Researcher: The target is ribosomal RNA small subunit methyltransferase I from Eubacteriales.

Target sequence: MPGTLYLVSTPIGNDGDITLRAIKTLSDVDFIACEHIKAANVLLRRLSIEKPIIECFGSNRLQITKQIMTRLNQGESCALISDAGSPAIADPGEYYVRACLALGIRVVSVPGPCAAIAALTVSGLQTGRFTFEGFLSKAKKSRYEHLEGLKNERRTMIFYEVSRKLKATIADMSDAFGDRKVIILRDLTKPGEDCFSTTLFNAKSKYDKPAKGEYVLVVEGYTD

Starting minibinder: MKKHLSKEDQEEIAELVWEVFQNQGRTDVDEMYKAFMEIADPFIVDEEEAFKVFLDFIKRKLQ

The two are predicted to dock like this:
């Protein structure tokens, strides 16, 4: 009887956001596959959970894939976690899901925190249709092509960004999109969280030297 | 940058697919090849080489 891969969402900055089902799943599986073992250990110690852990997002990914799939095929259960939030969103967890599905191995979602969704819901922009664009490329040409391809996108667009690149990203978005409403959120769910509603043009001066933190940008889609 | 898979790595993927399908009582070779490619493709594989490696593997298993 084949086992199950559970995709388990974890907190993005507030330990109170972990779900009861996430705690039970992490306690019940045979092993945990994680992004970074140190981050996983911090989480599991807070939850008083002791489980075998393997890193699965690193450079030895093929060998780890074979190990995970073999164990699942033998009937073991596995929980996949990222360092924060919903696995497979902006990370290699998507690959493990596709591998399981291709092999006919059961995949189950254990829902919970997701920074993109948290940001969208408090943004005040339309939520019925949106895109998740993730992080922009480090390469200037790729960033430009990505943003230019979105110039006429009518849906609300969600981007992740780090403080170091935020100034450049706001400038690049202004060049590609023109002026748009944007909601810029920093350190969602953490004690110092911030939510600032503005426009791309006004944001350029505001974020000339952005505070350190993890950012989500929720950008208004194209309008007539 | 993606790492190019060796022939030995491709054969290991084929073995994994075979063992999983055998455990499930599944015998469709086309489905096995699709699973093989889904697992291998992100690691930079030459599709023509991959097809030959997979076919040679299946032939050995069916002898």
């Amino acid at each position: 009887m084949p086992g199950t891969l559970y995709l388990v969402s974890t907190p993005i900055g507030n330990d109170g956001d972990i779900t009861l089902r996430a705690i039970k799943t992490l306690s019940d599986v045979d092993f945990i596959a994680c992004e970074h073992i140190k981050a996983a250990n911090v989480l599991l110690r807070r939850l008083s959970i002791e489980k075998p852990i393997i890193e699965c997002f690193g450079s030895n990914r093929l060998q780890i894939t074979k190990q995970i799939m073999t164990r699942l095929n033998q009937g073991e259960s596995c929980a996949l976690i990222s360092d924060a939030g919903s696995p497979a969103i902006a990370d290699p967890g998507e690959y493990y899901v596709r591998a399981c599905l291709a092999l006919g191995i059961r995949v189950v979602s254990v829902p919970g925190p997701c920074a993109a969704i948290a940001a969208l819901t408090v943004s005040g922009l339309q939520t019925g249709r949106f895109t998740f664009e993730g992080f922009l490329s480090k390469a200037k040409k790729s960033r430009y092509e990505h943003l230019e391809g979105l110039k006429n996108e009518r849906r609300t667009m969600i981007f992740y960004e780090v403080s170091r690149k935020l100034k450049a990203t706001i400038a690049d978005m202004s060049d590609a999109f023109g002026d748009r409403k944007v909601i810029i959120l920093r350190d969602l769910t953490k004690p110092g969280e911030d939510c600032f509603s503005t426009t791309l043009f006004n944001a350029k001066s505001k974020y000339d030297k952005p505070a350190k933190g993890e950012y989500v940008l929720v950008v208004e889609g194209y309008t007539d | 940058m993606k790492k190019h898979l060796s022939k030995e790595d491709q054969e290991e993927i084929a073995e994994l697919v075979w063992e999983v399908f055998q455990n499930q009582g599944r015998t469709d070779v086309d489905e096995m090849y699709k699973a093989f490619m889904e697992i291998a493709d992100p690691f930079i594989v030459d599709e023509e080489e991959a097809f030959k490696v997979f076919l040679d593997f299946i032939k050995r298993k069916l002898q």

Modeller: All structures and binding changes here are computed by a prediction model, not measured.

Researcher: What does R26Y do, in the loop between the binder's first two helices?

Modeller: It ranks worse than the starting design. Arg26 hydrogen-bonds to the backbone of target Leu103, whereas tyrosine makes no lasting contact. The rigid ring probably cannot place a donor where the flexible arginine does.

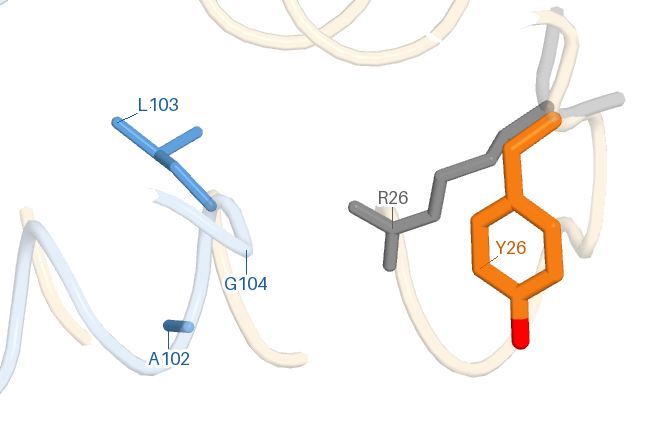
R26Y beside target Ala102, Leu103 and Gly104, with the old side chain gray, the new one orange and target residues blue. Only one of the repeated predictions is pictured each time, with dashes for its possible hydrogen bonds; the discussion ignores those that don't recur across predictions.

Researcher: And A35E with P42L, in helix 2?

Modeller: Predicted binding is far weaker. Binder Ala35 rests against target Ala102, and binder Pro42 against target Tyr95, but the mutant cannot be placed reliably. A charged glutamate may fit poorly in alanine's small nonpolar spot, though either mutation could be responsible.

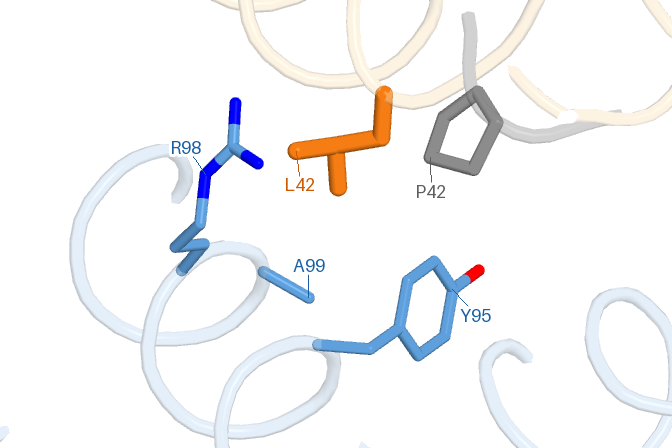
P42L near target Tyr95, Arg98 and Ala99.

Researcher: How about E38N, on the same helix?

Modeller: It ranks worse. Glu38 forms a salt bridge with target Arg98 and touches target Ala102. Asparagine keeps only the alanine contact, so losing hold of the arginine is the likely cost.

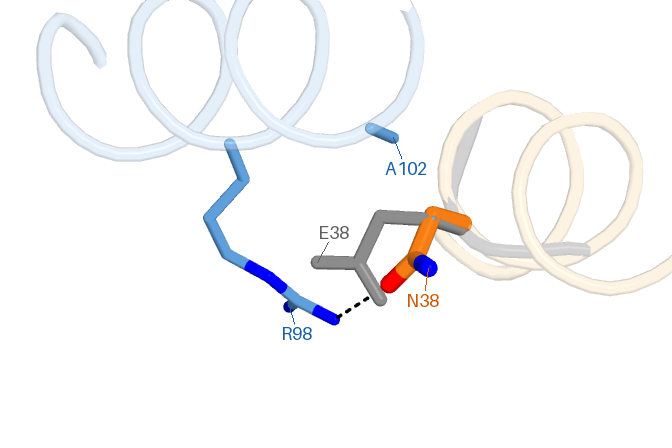
E38N with target Arg98 and Ala102.

Researcher: What if L16Y and Q24K in helix 1 are combined with A35V?

Modeller: That mutant is far less likely to bind, by the model. In the working design, Leu16 lies against target Lys66 and Met69, Gln24 hydrogen-bonds to the backbone of target Leu103, and Ala35 meets target Ala102. No dependable complex emerges for the mutant. Crowding by tyrosine or valine is plausible, but the effects cannot be separated.

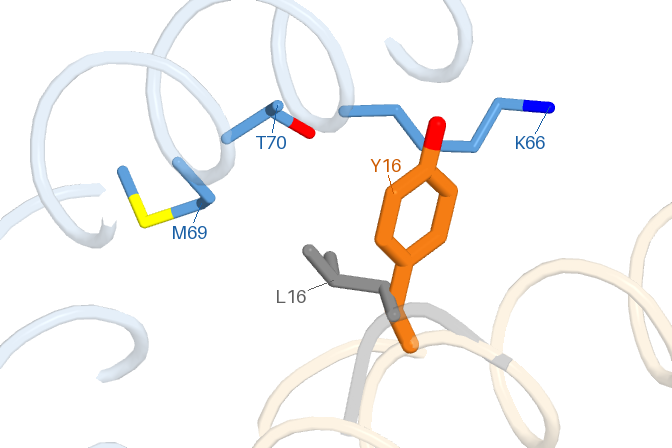
L16Y near target Lys66, Met69 and Thr70.

Researcher: What about L5M in the opening loop, with L16M and E19A in helix 1?

Modeller: Predicted binding is weaker. Binder Met5 settles onto target Leu62, which leucine only grazes. Binder Met16 keeps the leucine's contacts and, along with neighbouring Val17, reaches target Leu103. Position 19 only brushes target Asn73 either way. Packing increases, so the contacts do not explain the decline.

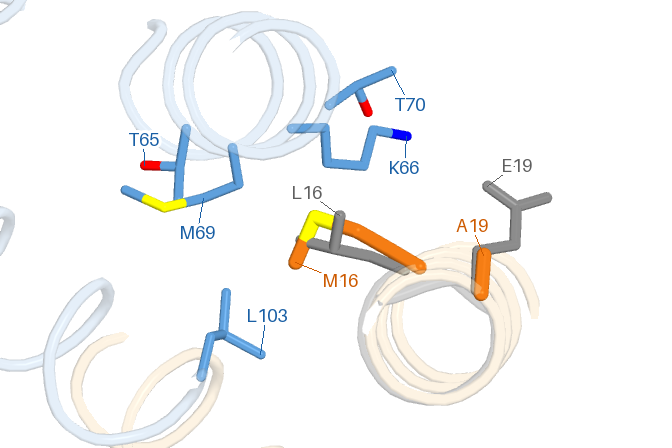
L16M and E19A with target Lys66, Met69 and Leu103.

Researcher: How does the charge reversal E38K fare?

Modeller: It ranks worse, and the starting sequence remains the working design. Like asparagine, lysine touches target Ala102 but gives up the salt bridge to target Arg98 with nothing in exchange. Repulsion between the positive charges may contribute.

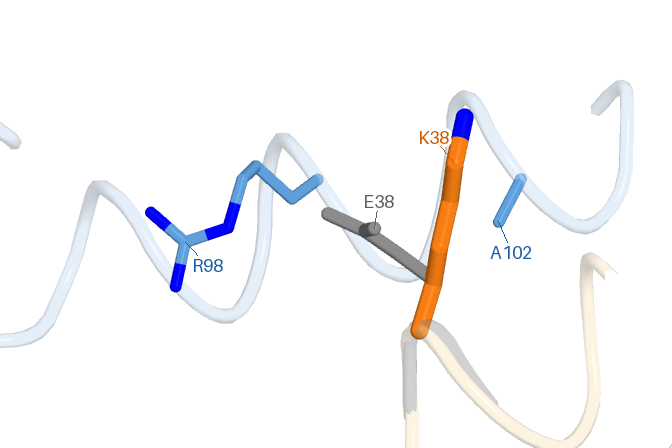
E38K beside target Arg98 and Ala102.

Researcher: And D9E, early in helix 1?

Modeller: Predicted binding is stronger, and this becomes the working design. Both side chains lie against target Leu62, but glutamate's extra methylene may offer the leucine more nonpolar surface. Elsewhere, binder Asp41 gains a salt bridge to target Arg98, so the benefit need not be local.

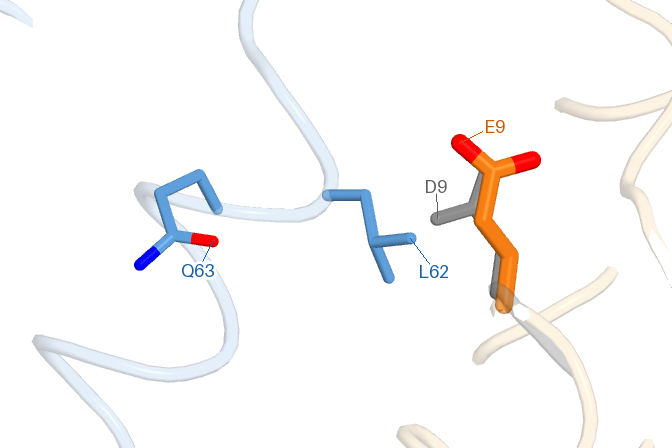
D9E near target Leu62 and Gln63.

Researcher: What comes of K3Q in the opening loop, with P42E?

Modeller: The mutant ranks better, and both mutations carry forward. Gln3 hydrogen-bonds to the backbone of target Ser59, where lysine has no stable partner. Glu42 keeps proline's packing against target Arg61 and Tyr95 and adds salt bridges to target Arg61 and Arg98. The binder loses its Asp41 bridge and the backbone hydrogen bond linking its Ile39 with target Tyr95. An acid between arginines looks favorable, although neither mutation is tested alone.

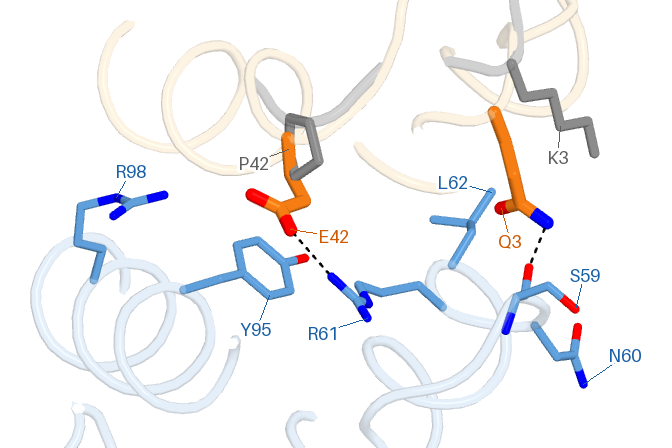
P42E and K3Q with target Ser59, Arg61, Tyr95 and Arg98.

Researcher: How do L16M, N23R and E38W do together?

Modeller: They rank far worse. On helix 1, Asn23 hydrogen-bonds to the side chain and backbone of target Asn73, while arginine merely leans on that residue and target Gln74. Binder Trp38 leaves target Arg98 for Leu101, still touching Ala102, and binder Met16 adds target Thr65. The lost polar pairings may matter most, even though binder Val20 and Gln24 pick up hydrogen bonds to target Asn73.

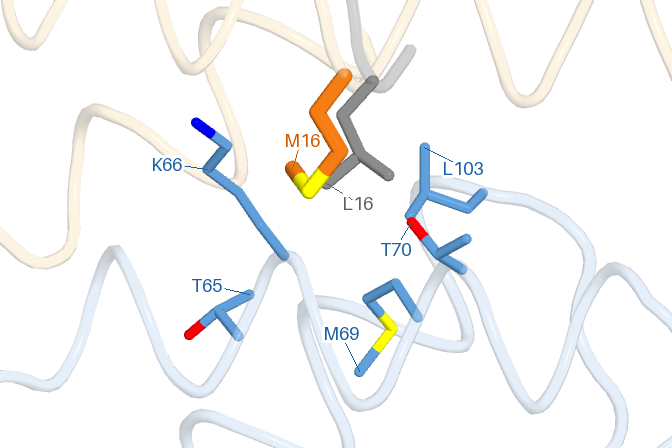
L16M among target Thr65, Lys66 and Met69.

Researcher: What does E9S do?

Modeller: It weakens predicted binding. Binder Glu9 packs against target Leu62, which serine scarcely reaches. Together with the aspartate result, this suggests that side-chain length helps here.

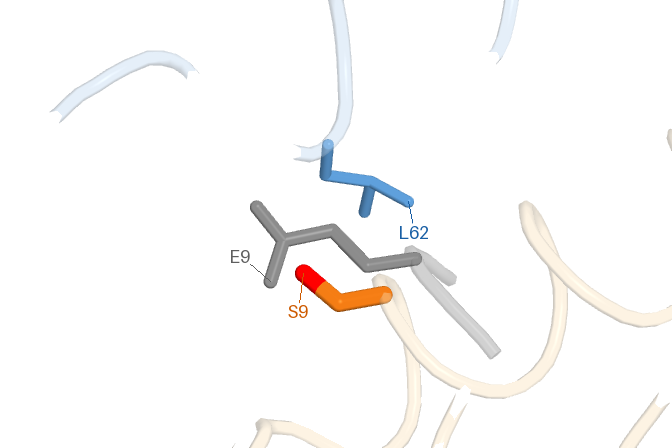
E9S beside target Leu62.

Researcher: And F21V in helix 1, with E42D?

Modeller: By the model, binding is far less likely. Phe21 skims target Ala102 and Leu103, and valine loses even that. Asp42 retains the salt bridges and the contact with target Tyr95 but no longer packs against target Arg61, while binder Glu38 stops packing against target Arg98. The shorter acid may fit less snugly, or removing the ring may loosen the binder's own fold.

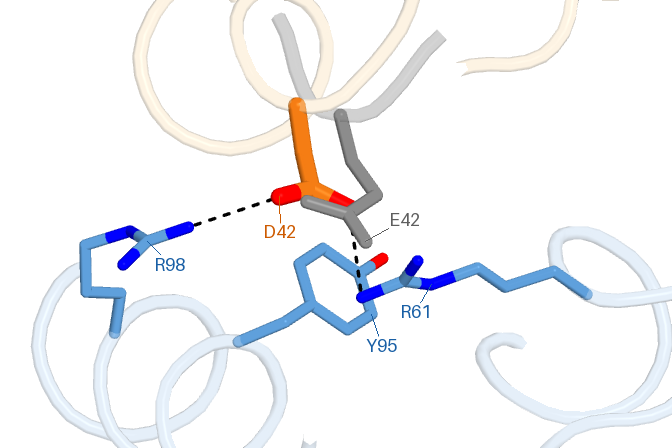
E42D with target Arg61, Tyr95 and Arg98.

Researcher: What if E42D comes with V20M and Q24F in helix 1 instead?

Modeller: That also ranks far worse. Met20 keeps valine's contacts with target Asn73 and Leu103 and adds target Ile105. Phe24 touches target Pro2 and Gly104 but cannot make glutamine's hydrogen bond to the target Leu103 backbone. Binder Arg26 and Val17 lose their hold on that leucine too, and binder Asp42 no longer bridges to target Arg98. New nonpolar contacts seem a poor trade for these interactions, though the blame cannot be divided.

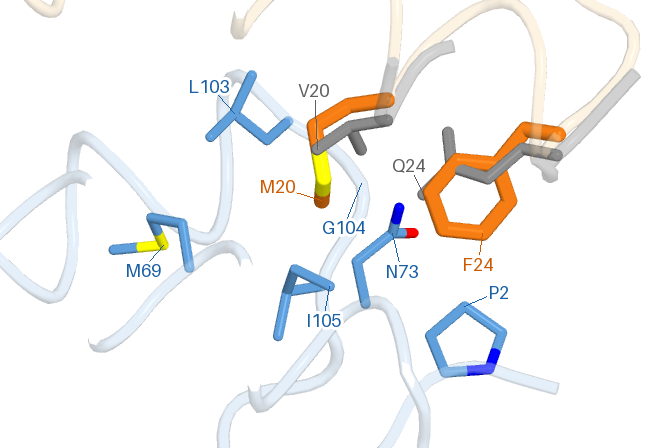
Q24F and V20M near target Pro2, Asn73, Leu103, Gly104 and Ile105.

Researcher: How about Q3L, L16Y and Q24L?

Modeller: Predicted binding is far weaker, with no trustworthy placement on the target. Leucine side chains cannot replace the hydrogen bonds from binder Gln3 and Gln24 to the target backbone at Ser59 and Leu103. Tyrosine may also be too bulky against target Lys66 and Met69, but both mutants carrying it also change binder Gln24.

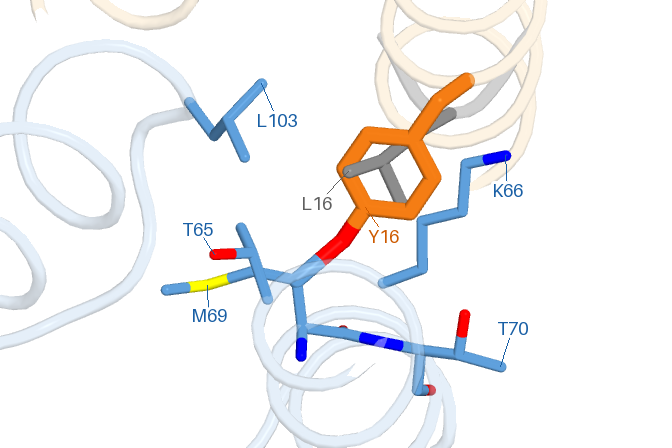
L16Y beside target Thr65, Lys66 and Met69.

Researcher: What happens with H4R in the opening loop, plus E38I?

Modeller: The ranking is about the same, so the working design stays. Neither residue at position 4 holds a target contact. Ile38 loses the salt bridge yet still packs against target Arg98 and Ala102. That packing may be enough, at least now that binder Glu42 also pairs with the arginine.

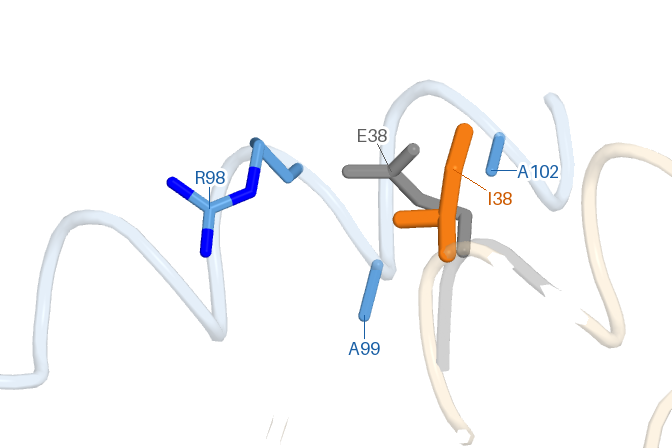
E38I with target Arg98, Ala99 and Ala102.

Researcher: And E38I with D41E, both in helix 2?

Modeller: Predicted binding is essentially unchanged, and the pair is not kept. Isoleucine again preserves the packing against target Arg98 and Ala102, while neither acid at binder position 41 consistently engages the target. The Glu38 salt bridge again looks dispensable here.

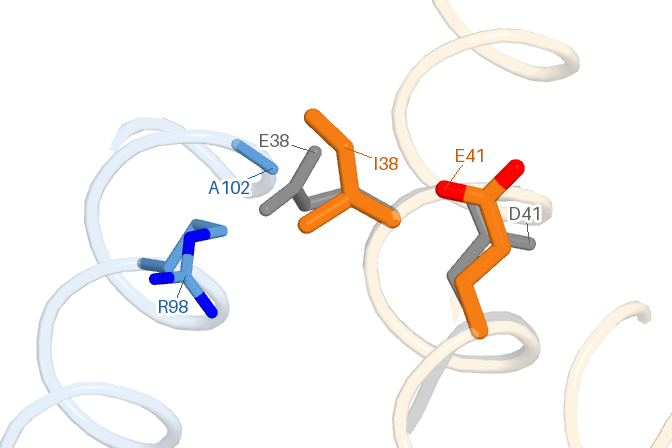
E38I and D41E with target Arg98 and Ala102.

Researcher: What about H4R and E38I with A40L, in helix 2?

Modeller: This ranks better, and all three enter the working design. Since H4R with E38I is about neutral, A40L makes the difference in this background, although neither alanine nor leucine there has a persistent target contact. Ile38 packs as before. Binder Leu5 now meets target Leu62, binder Gln24 adds a hydrogen bond to the target Gly104 backbone, and binder Leu16 leaves target Lys66. The larger residue may adjust the binder's internal packing and thus how its helices sit.

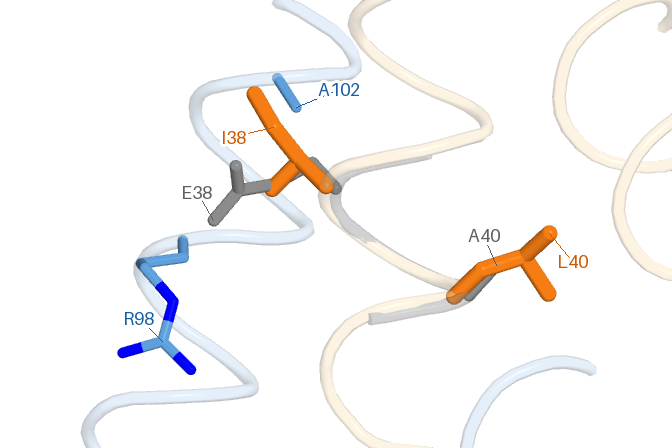
E38I and A40L with target Arg98 and Ala102.

Researcher: How do L16F and V17H fare, side by side in helix 1?

Modeller: The model makes binding far less likely and finds no convincing arrangement. In the working design, Leu16 rests on target Met69 and Val17 on target Leu103. A bulky ring and a polar histidine may disrupt this close nonpolar fit, though either could dominate.

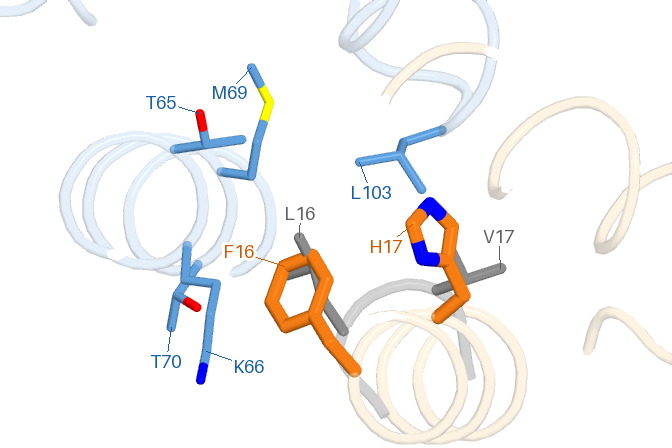
L16F and V17H near target Lys66, Met69 and Leu103.

Researcher: And V17D with E42Q?

Modeller: It ranks worse and is not kept. Gln42 hydrogen-bonds to target Arg61 and Thr65 and still touches target Tyr95, but lacks glutamate's salt bridges. Asp17 stays against target Leu103, putting a charge on a nonpolar surface. Binder Asp41 regains target Arg98, while binder Ile39 loses target Tyr95. Either change in charge could account for the drop.

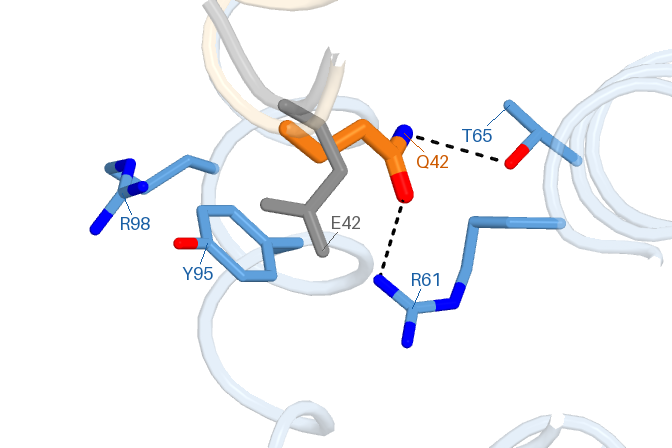
E42Q with target Arg61, Thr65, Tyr95 and Arg98.

Researcher: Which design is best overall?

Modeller: The one carrying K3Q, H4R, D9E, E38I, A40L and P42E. It ranks far better than the start, and its interface is predicted with confidence.

Final sequence: MKQRLSKEEQEEIAELVWEVFQNQGRTDVDEMYKAFMIILDEFIVDEEEAFKVFLDFIKRKLQ

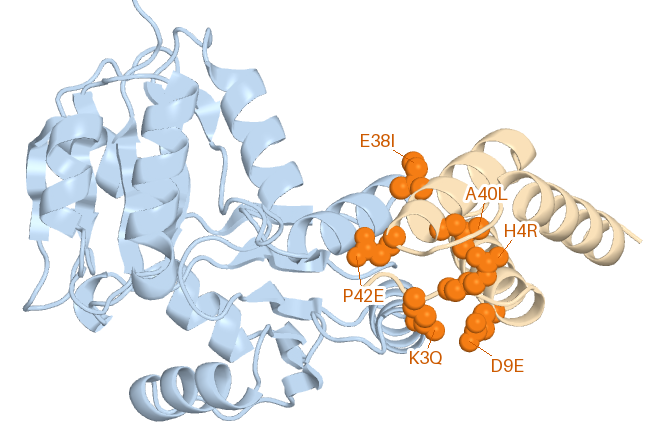
The final complex, with the target pale blue, the binder pale orange and side chains that differ from the start as orange spheres.

Researcher: So what does this target want from a binder?

Modeller: The predictions favor closely fitted nonpolar packing across the target's helices. Binder Leu5, Ile13 and Phe43 gather around target Leu62, joined by Glu9, which is preferred to shorter aspartate or serine. Binder Leu16 covers target Met69, while binder Val17, Val20, Phe21 and Ile39 surround target Leu103. A small Ala35 on the binder meets target Ala102. Away from the interface, leucine is favored over alanine at binder position 40.

They also favor specific polar partners: glutamate at binder position 42 between target Arg61 and Arg98, binder Asn23 against target Asn73, and the binder's donors Gln24 and Arg26 at the target backbone around Leu103. Binder position 38 does best when it stays in touch with target Arg98, as glutamate or isoleucine.

The clearest substitutions to avoid in the binder are tyrosine at 26, serine at 9, and asparagine or lysine at 38. With less certainty, because the mutations come in combinations, the predictions disfavor aromatic rings at 16, polar residues at 17, larger residues at 35, replacing Gln24, and shortening or neutralizing Glu42.